The target is a zinc finger CGNR domain-containing protein.

Target sequence: MHLNPYGEYAVLLAASLANDWPQDRDAIVDRTRKHGMTMEFTAAADDHRRVRRVVDEWLTVVDAQDPHERARLLNRHMVAAAAYPRLTDHDDEGWHLHYRDDDATSLPAVLAAVFSVGTALHLTTRGMQRLRRCAAGDDPGDPCSAVVVDVTRNGRQRYCSVRCANRAAVRRHRARNEEDSRQRSIGRAR

Starting minibinder sequence: SEEQEKAIERVEELLEKLEKAVPGMDPETTKKAFRVSVALILRNPSMAGFVVGMLESAVEAVS

All structures and binding outcomes here come from computation, and none has been measured.

## Mutant 1: F34Y and A61L

With F34Y and A61L, predicted binding comes out far weaker than for the starting design, which remains the parent sequence. Binder F34, in helix 2, has no lasting contact with the target, while A61, in helix 3, rests against target R126. The mutant cannot be placed reliably on the target, so contacts cannot tell us which swap is responsible.

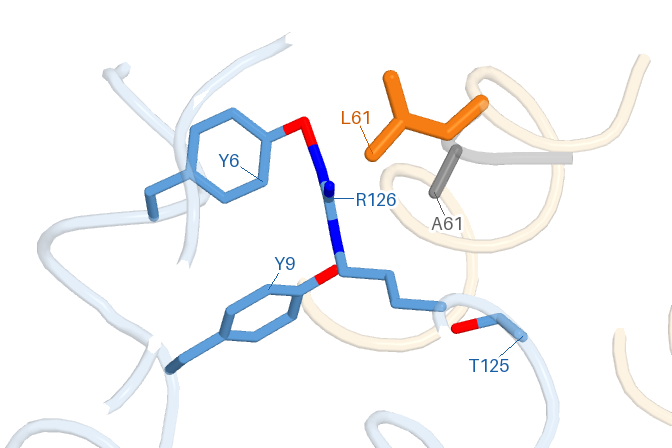
A61L overlaid on the parent's pose, with the old side chain gray, the new one orange, and target Y6, Y9, T125 and R126 blue. Throughout, dashed lines are the polar contacts of just the one model drawn; the text goes by what most predictions agree on, which may be fewer bonds.

## Mutant 2: V36A

Were the binder to take on V36A, the expected result would be a large loss of binding. Binder V36, in helix 2, nestles among target M78, A81, A113 and V117, and with alanine no dependable binding mode emerges. Removing two methyl groups probably leaves this hydrophobic patch underfilled.

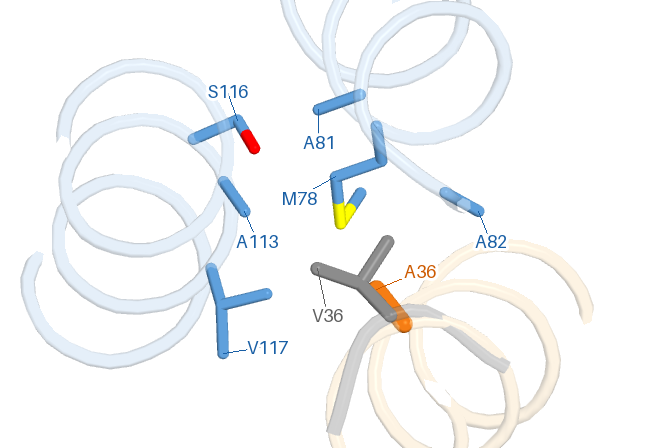
V36A among target M78, A81, A82, A113, S116 and V117.

## Mutant 3: V22I and L40M

Owing to V22I and L40M, the modelled complex weakens sharply. Binder V22, in a loop, only grazes target T124, whereas L40, in helix 2, lies against target A113 and V114. The mutant's placement is uncertain. A longer, more flexible methionine may fit that surface poorly, but neither swap is tested alone.

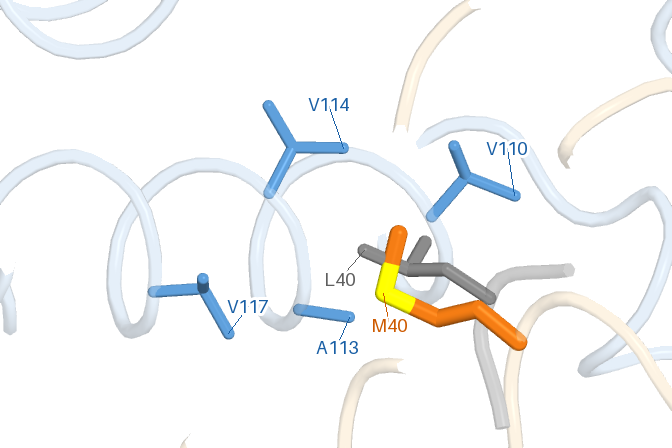
L40M beside target V110, A113, V114 and V117.

## Mutant 4: A61L

Against the parent sequence, A61L alone is predicted to make a poorer binder. Leucine meets target R126 just as alanine does, so the contacts do not explain the decline. The loss is smaller than in mutant 1, suggesting that F34Y adds to the damage there.

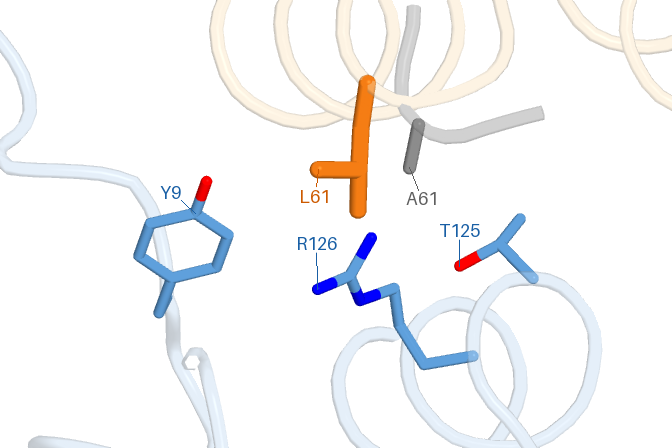
A61L near target Y9, T125 and R126.

## Mutant 5: L42R

L42R is likely a major setback for predicted binding. Neither side chain at this helix 2 position holds a stable target contact, yet the binder shifts, separating its K32 from target N75 and its V36 from target M78. Replacing a hydrophobic residue with a charged one can apparently disturb an interface indirectly.

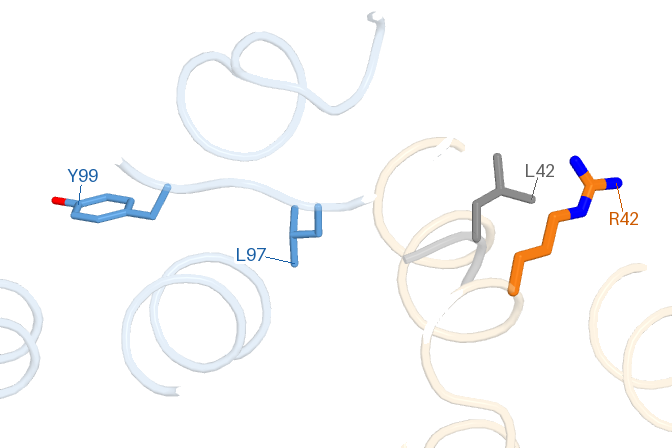
L42R with target L97 and Y99.

## Mutant 6: F50Y

With F50Y, computed binding comes out stronger than for the parent sequence. Binder F50, in helix 3, sits against target G36, M37 and V114. Tyrosine keeps these partners and also reaches target Y6, G7 and A10, while binder M54 picks up target G7, A10 and V117. Keeping the aromatic ring and adding a hydroxyl seems to seat helix 3 more fully. This mutant becomes the parent sequence.

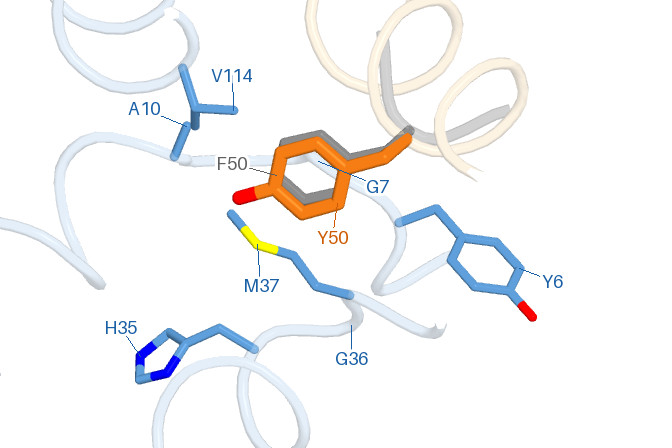
F50Y among target Y6, G7, A10, H35, G36, M37 and V114.

## Mutant 7: S37F and A58G

Were the binder to take on S37F and A58G, predicted binding would fall steeply. In helix 2, S37 only brushes target V117, while phenylalanine presses against V117 and L121. In helix 3, A58 leans on target L121, but glycine merely skims target G7.

Binder Y50 trades target Y6 for Y9, binder V36 loses target A81, and binder M54 loses target V117. The bulky ring may crowd its neighbours, the glycine may loosen its helix, or both.

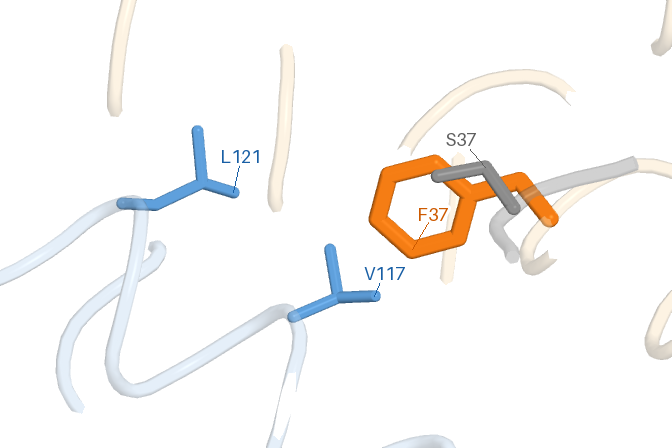
S37F beside target V117 and L121.

## Mutant 8: K32A and G53N

Owing to K32A and G53N, the complex is predicted to strengthen. In helix 2, K32 lies across target N75, M78 and V79, whereas alanine touches only M78. In helix 3, G53 has glancing contact with target Y6, G7 and E8, and asparagine settles against Y6.

New hydrogen bonds join binder T29 to target N75 and binder Y50 to the backbone of target A10, although Y50 gives up its packing against target Y6 and A10. Binder M54 exchanges target G7 for L121. These adjustments may underlie the gain, which cannot be assigned to either swap alone. Both join F50Y in the parent sequence.

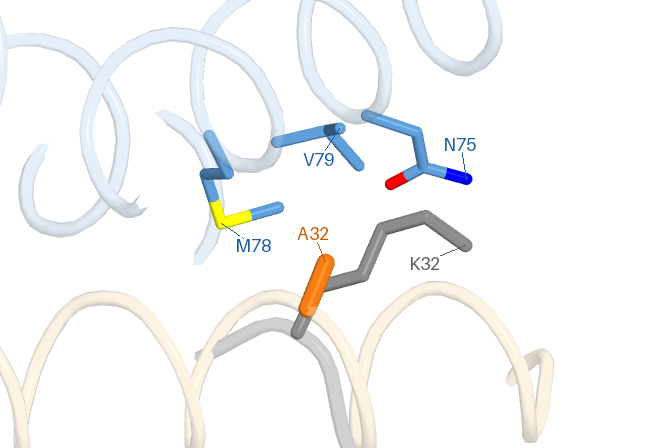
K32A beside target N75, M78 and V79.

## Mutant 9: N53E

Against the parent sequence, N53E is predicted to leave binding about unchanged. Asparagine contacts target Y6, while glutamate finds no consistent partner, so that contact seems to contribute little. The parent sequence keeps N53.

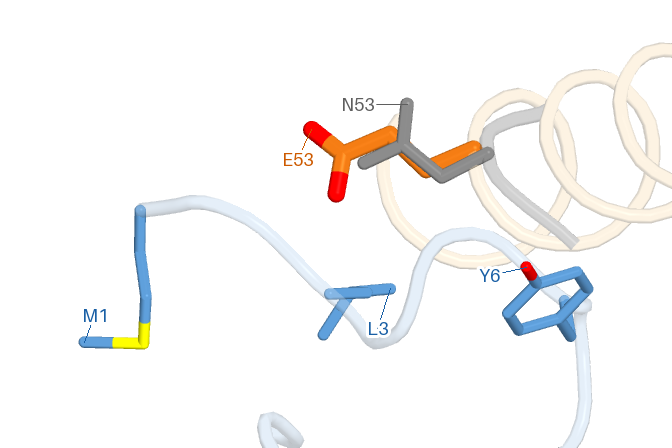
N53E with target M1, L3 and Y6.

## Mutant 10: A61P

A61P is likely a severe setback for computed binding. In the parent, A61 lightly touches target T125 and R126, and proline grazes only R126. Binder V62 loses target T125, and binder R43 loses its hydrogen bonds to the backbone of target A81 and A83. Proline lacks the amide hydrogen used in helical bonding and may distort the end of helix 3.

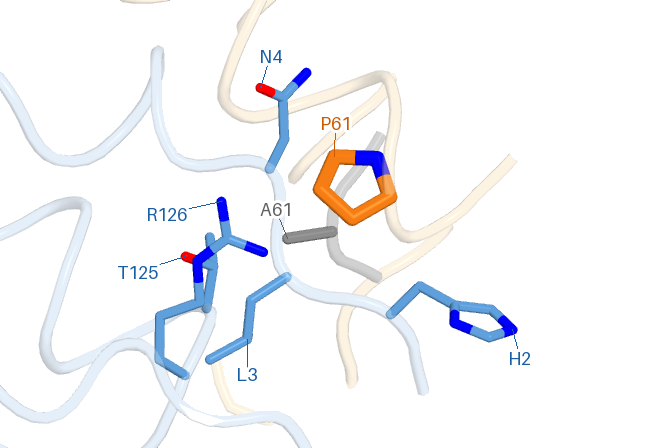
A61P with target H2, L3, N4, T125 and R126.

## Mutant 11: T29I and S46T

With T29I and S46T, modelled binding comes out weaker than for the parent sequence. Binder T29, in helix 2, hydrogen-bonds to target N75. Isoleucine has no hydroxyl and rests on target M78 instead. In helix 3, S46 skims target M39, and threonine adds only a faint touch on target T38. Binder R43 also loses its bond to the backbone of target A83. The missing hydrogen bonds are a plausible cause, though S46T may contribute in other ways.

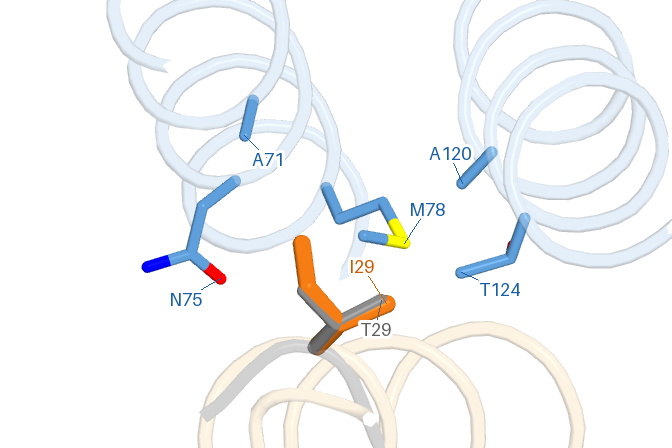
T29I with target A71, N75, M78, A120 and T124.

## Mutant 12: M25H and M47V

Were the binder to take on M25H and M47V, we would expect much weaker binding. Binder M25, in a loop, lies against target T124, a contact histidine does not keep. In helix 3, M47 spans target M37 and M39, while valine reaches only M39. Binder N44 also parts from target M39. Both positions may benefit from methionine's long nonpolar reach, but their effects cannot be separated.

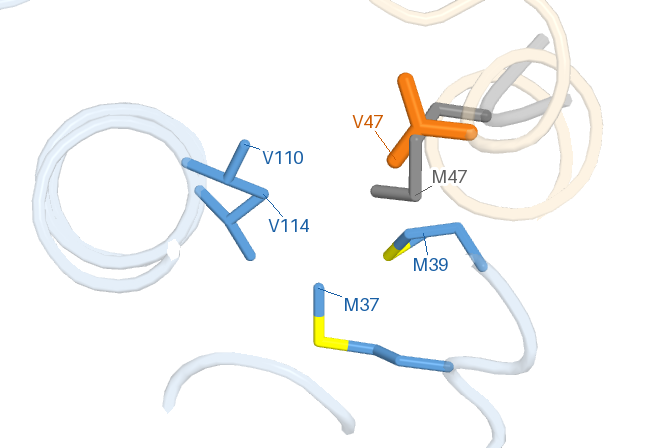
M47V with target M37, M39, V110 and V114.

## Mutant 13: A33M and A39M

After A33M and A39M, both in helix 2, the complex is predicted to hold about as well as before. Binder A33 scarcely reaches target M78 and V117, whereas methionine engages both, along with A120 and L121. Binder position 39 only brushes target A82 with either side chain.

Meanwhile, binder R43 loses its hydrogen bonds to the backbone of target A81 and A83, as does binder S57 with target G7. Added packing and lost bonds may roughly cancel. Neither swap is carried forward.

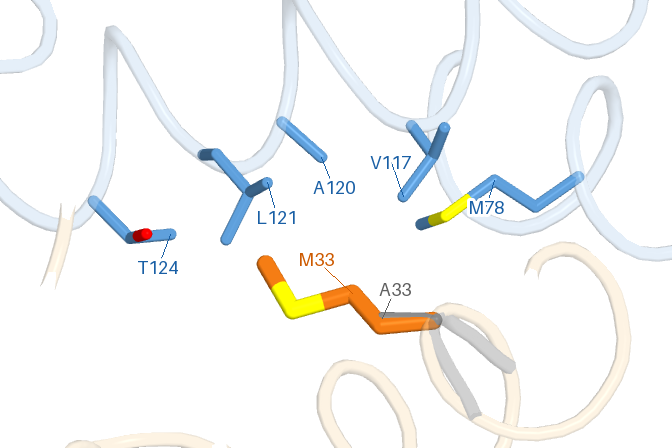
A33M among target M78, V117, A120, L121 and T124.

## Mutant 14: A32V

Against the parent sequence, A32V is predicted to make a much poorer binder. Valine keeps alanine's contact with target M78 and adds V79, and binder S57 gains packing against target G7. However, binder M25 leaves target T124, and binder R43 loses its bond to the backbone of target A81. Valine is bulkier and less suited to a helix than alanine, so it may alter how helix 2 sits.

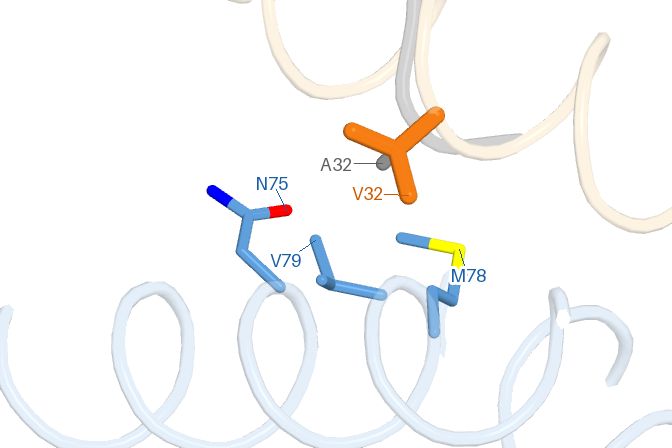
A32V beside target N75, M78 and V79.

## Mutant 15: R35F and S46T

The pairing of R35F and S46T is likely a large setback for predicted binding. Binder R35, in helix 2, grazes target A82, while phenylalanine has no regular target partner. Threonine at binder position 46 again skims target T38 and M39. Further away, binder M25 loses target T124, and binder R43 loses its bonds to the backbone of target A82 and A83. S46T also appears in mutant 11 but is not tested alone, so its share of the loss is unknown.

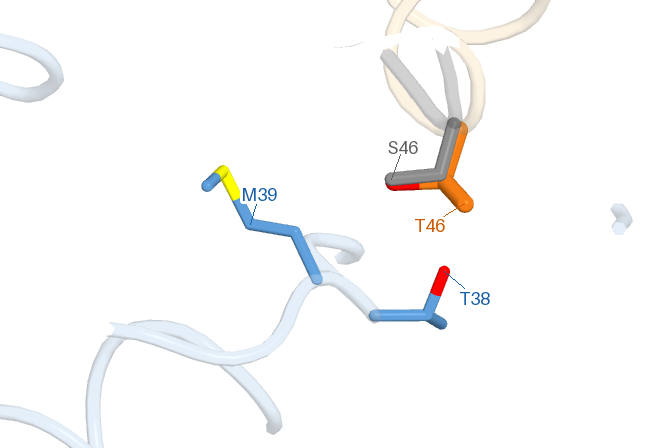
S46T near target T38 and M39.

## Mutant 16: Y50I

With Y50I, computed binding comes out far weaker than for the parent sequence. Tyrosine lies against target G36, M37 and V114 and hydrogen-bonds to the backbone of A10, whereas isoleucine contacts only target Y9. Binder L40, N44 and M54 lose target V114, M39 and L121, respectively. New contacts from binder M47 to target V110 and binder M54 to target Y9 evidently do not compensate. Since tyrosine also outperforms phenylalanine, this site appears to reward both the ring and its hydroxyl.

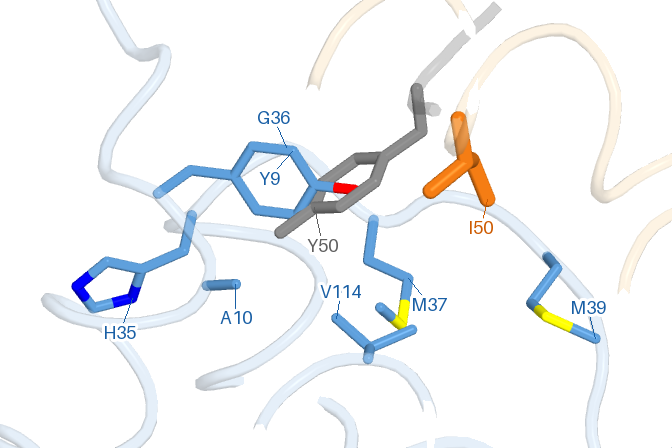
Y50I among target Y9, A10, H35, G36, M37, M39 and V114.

## What this target wants

The best design carries F50Y, K32A and G53N, and is predicted to bind far better than the starting minibinder, with a confidently modelled interface.

Final sequence: SEEQEKAIERVEELLEKLEKAVPGMDPETTKAAFRVSVALILRNPSMAGYVVNMLESAVEAVS

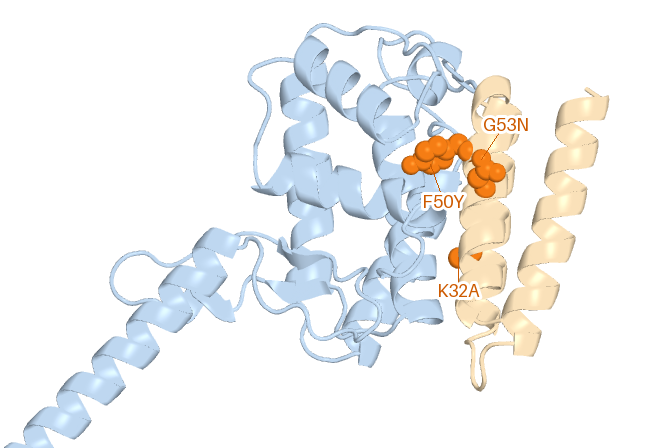
The whole final complex, with the target pale blue, the binder pale orange, and the side chains from K32A, F50Y and G53N as orange spheres.

The predictions favor a hydrophobic face built from binder helices 2 and 3. Binder V36 and L40 cover target M78, A81, A113, V114 and V117, while binder M54, L55 and A58 gather around target L121. A long nonpolar side chain at binder position 47 spans target M37 and M39, and binder L18, M25 and V62 cover target T124 and T125. The clearest preferences are tyrosine at position 50, valine over alanine at 36, and small alanines at 32 and 61.

Hydrogen bonds complete the favored interface: binder T29 to target N75, binder R43 to the backbone of target A81 through A83, and binder Y50 and S57 to the backbone of target A10 and G7, respectively. Binder position 53 accepts asparagine or glutamate, and positions 33 and 39 together tolerate methionine.

The predictions argue against shrinking binder V36, replacing the ring at 50 with isoleucine, or placing valine at 32, arginine at 42, or leucine or proline at 61. They also discourage adding bulk simply to gain contacts, since new packing here often comes with the loss of interactions elsewhere.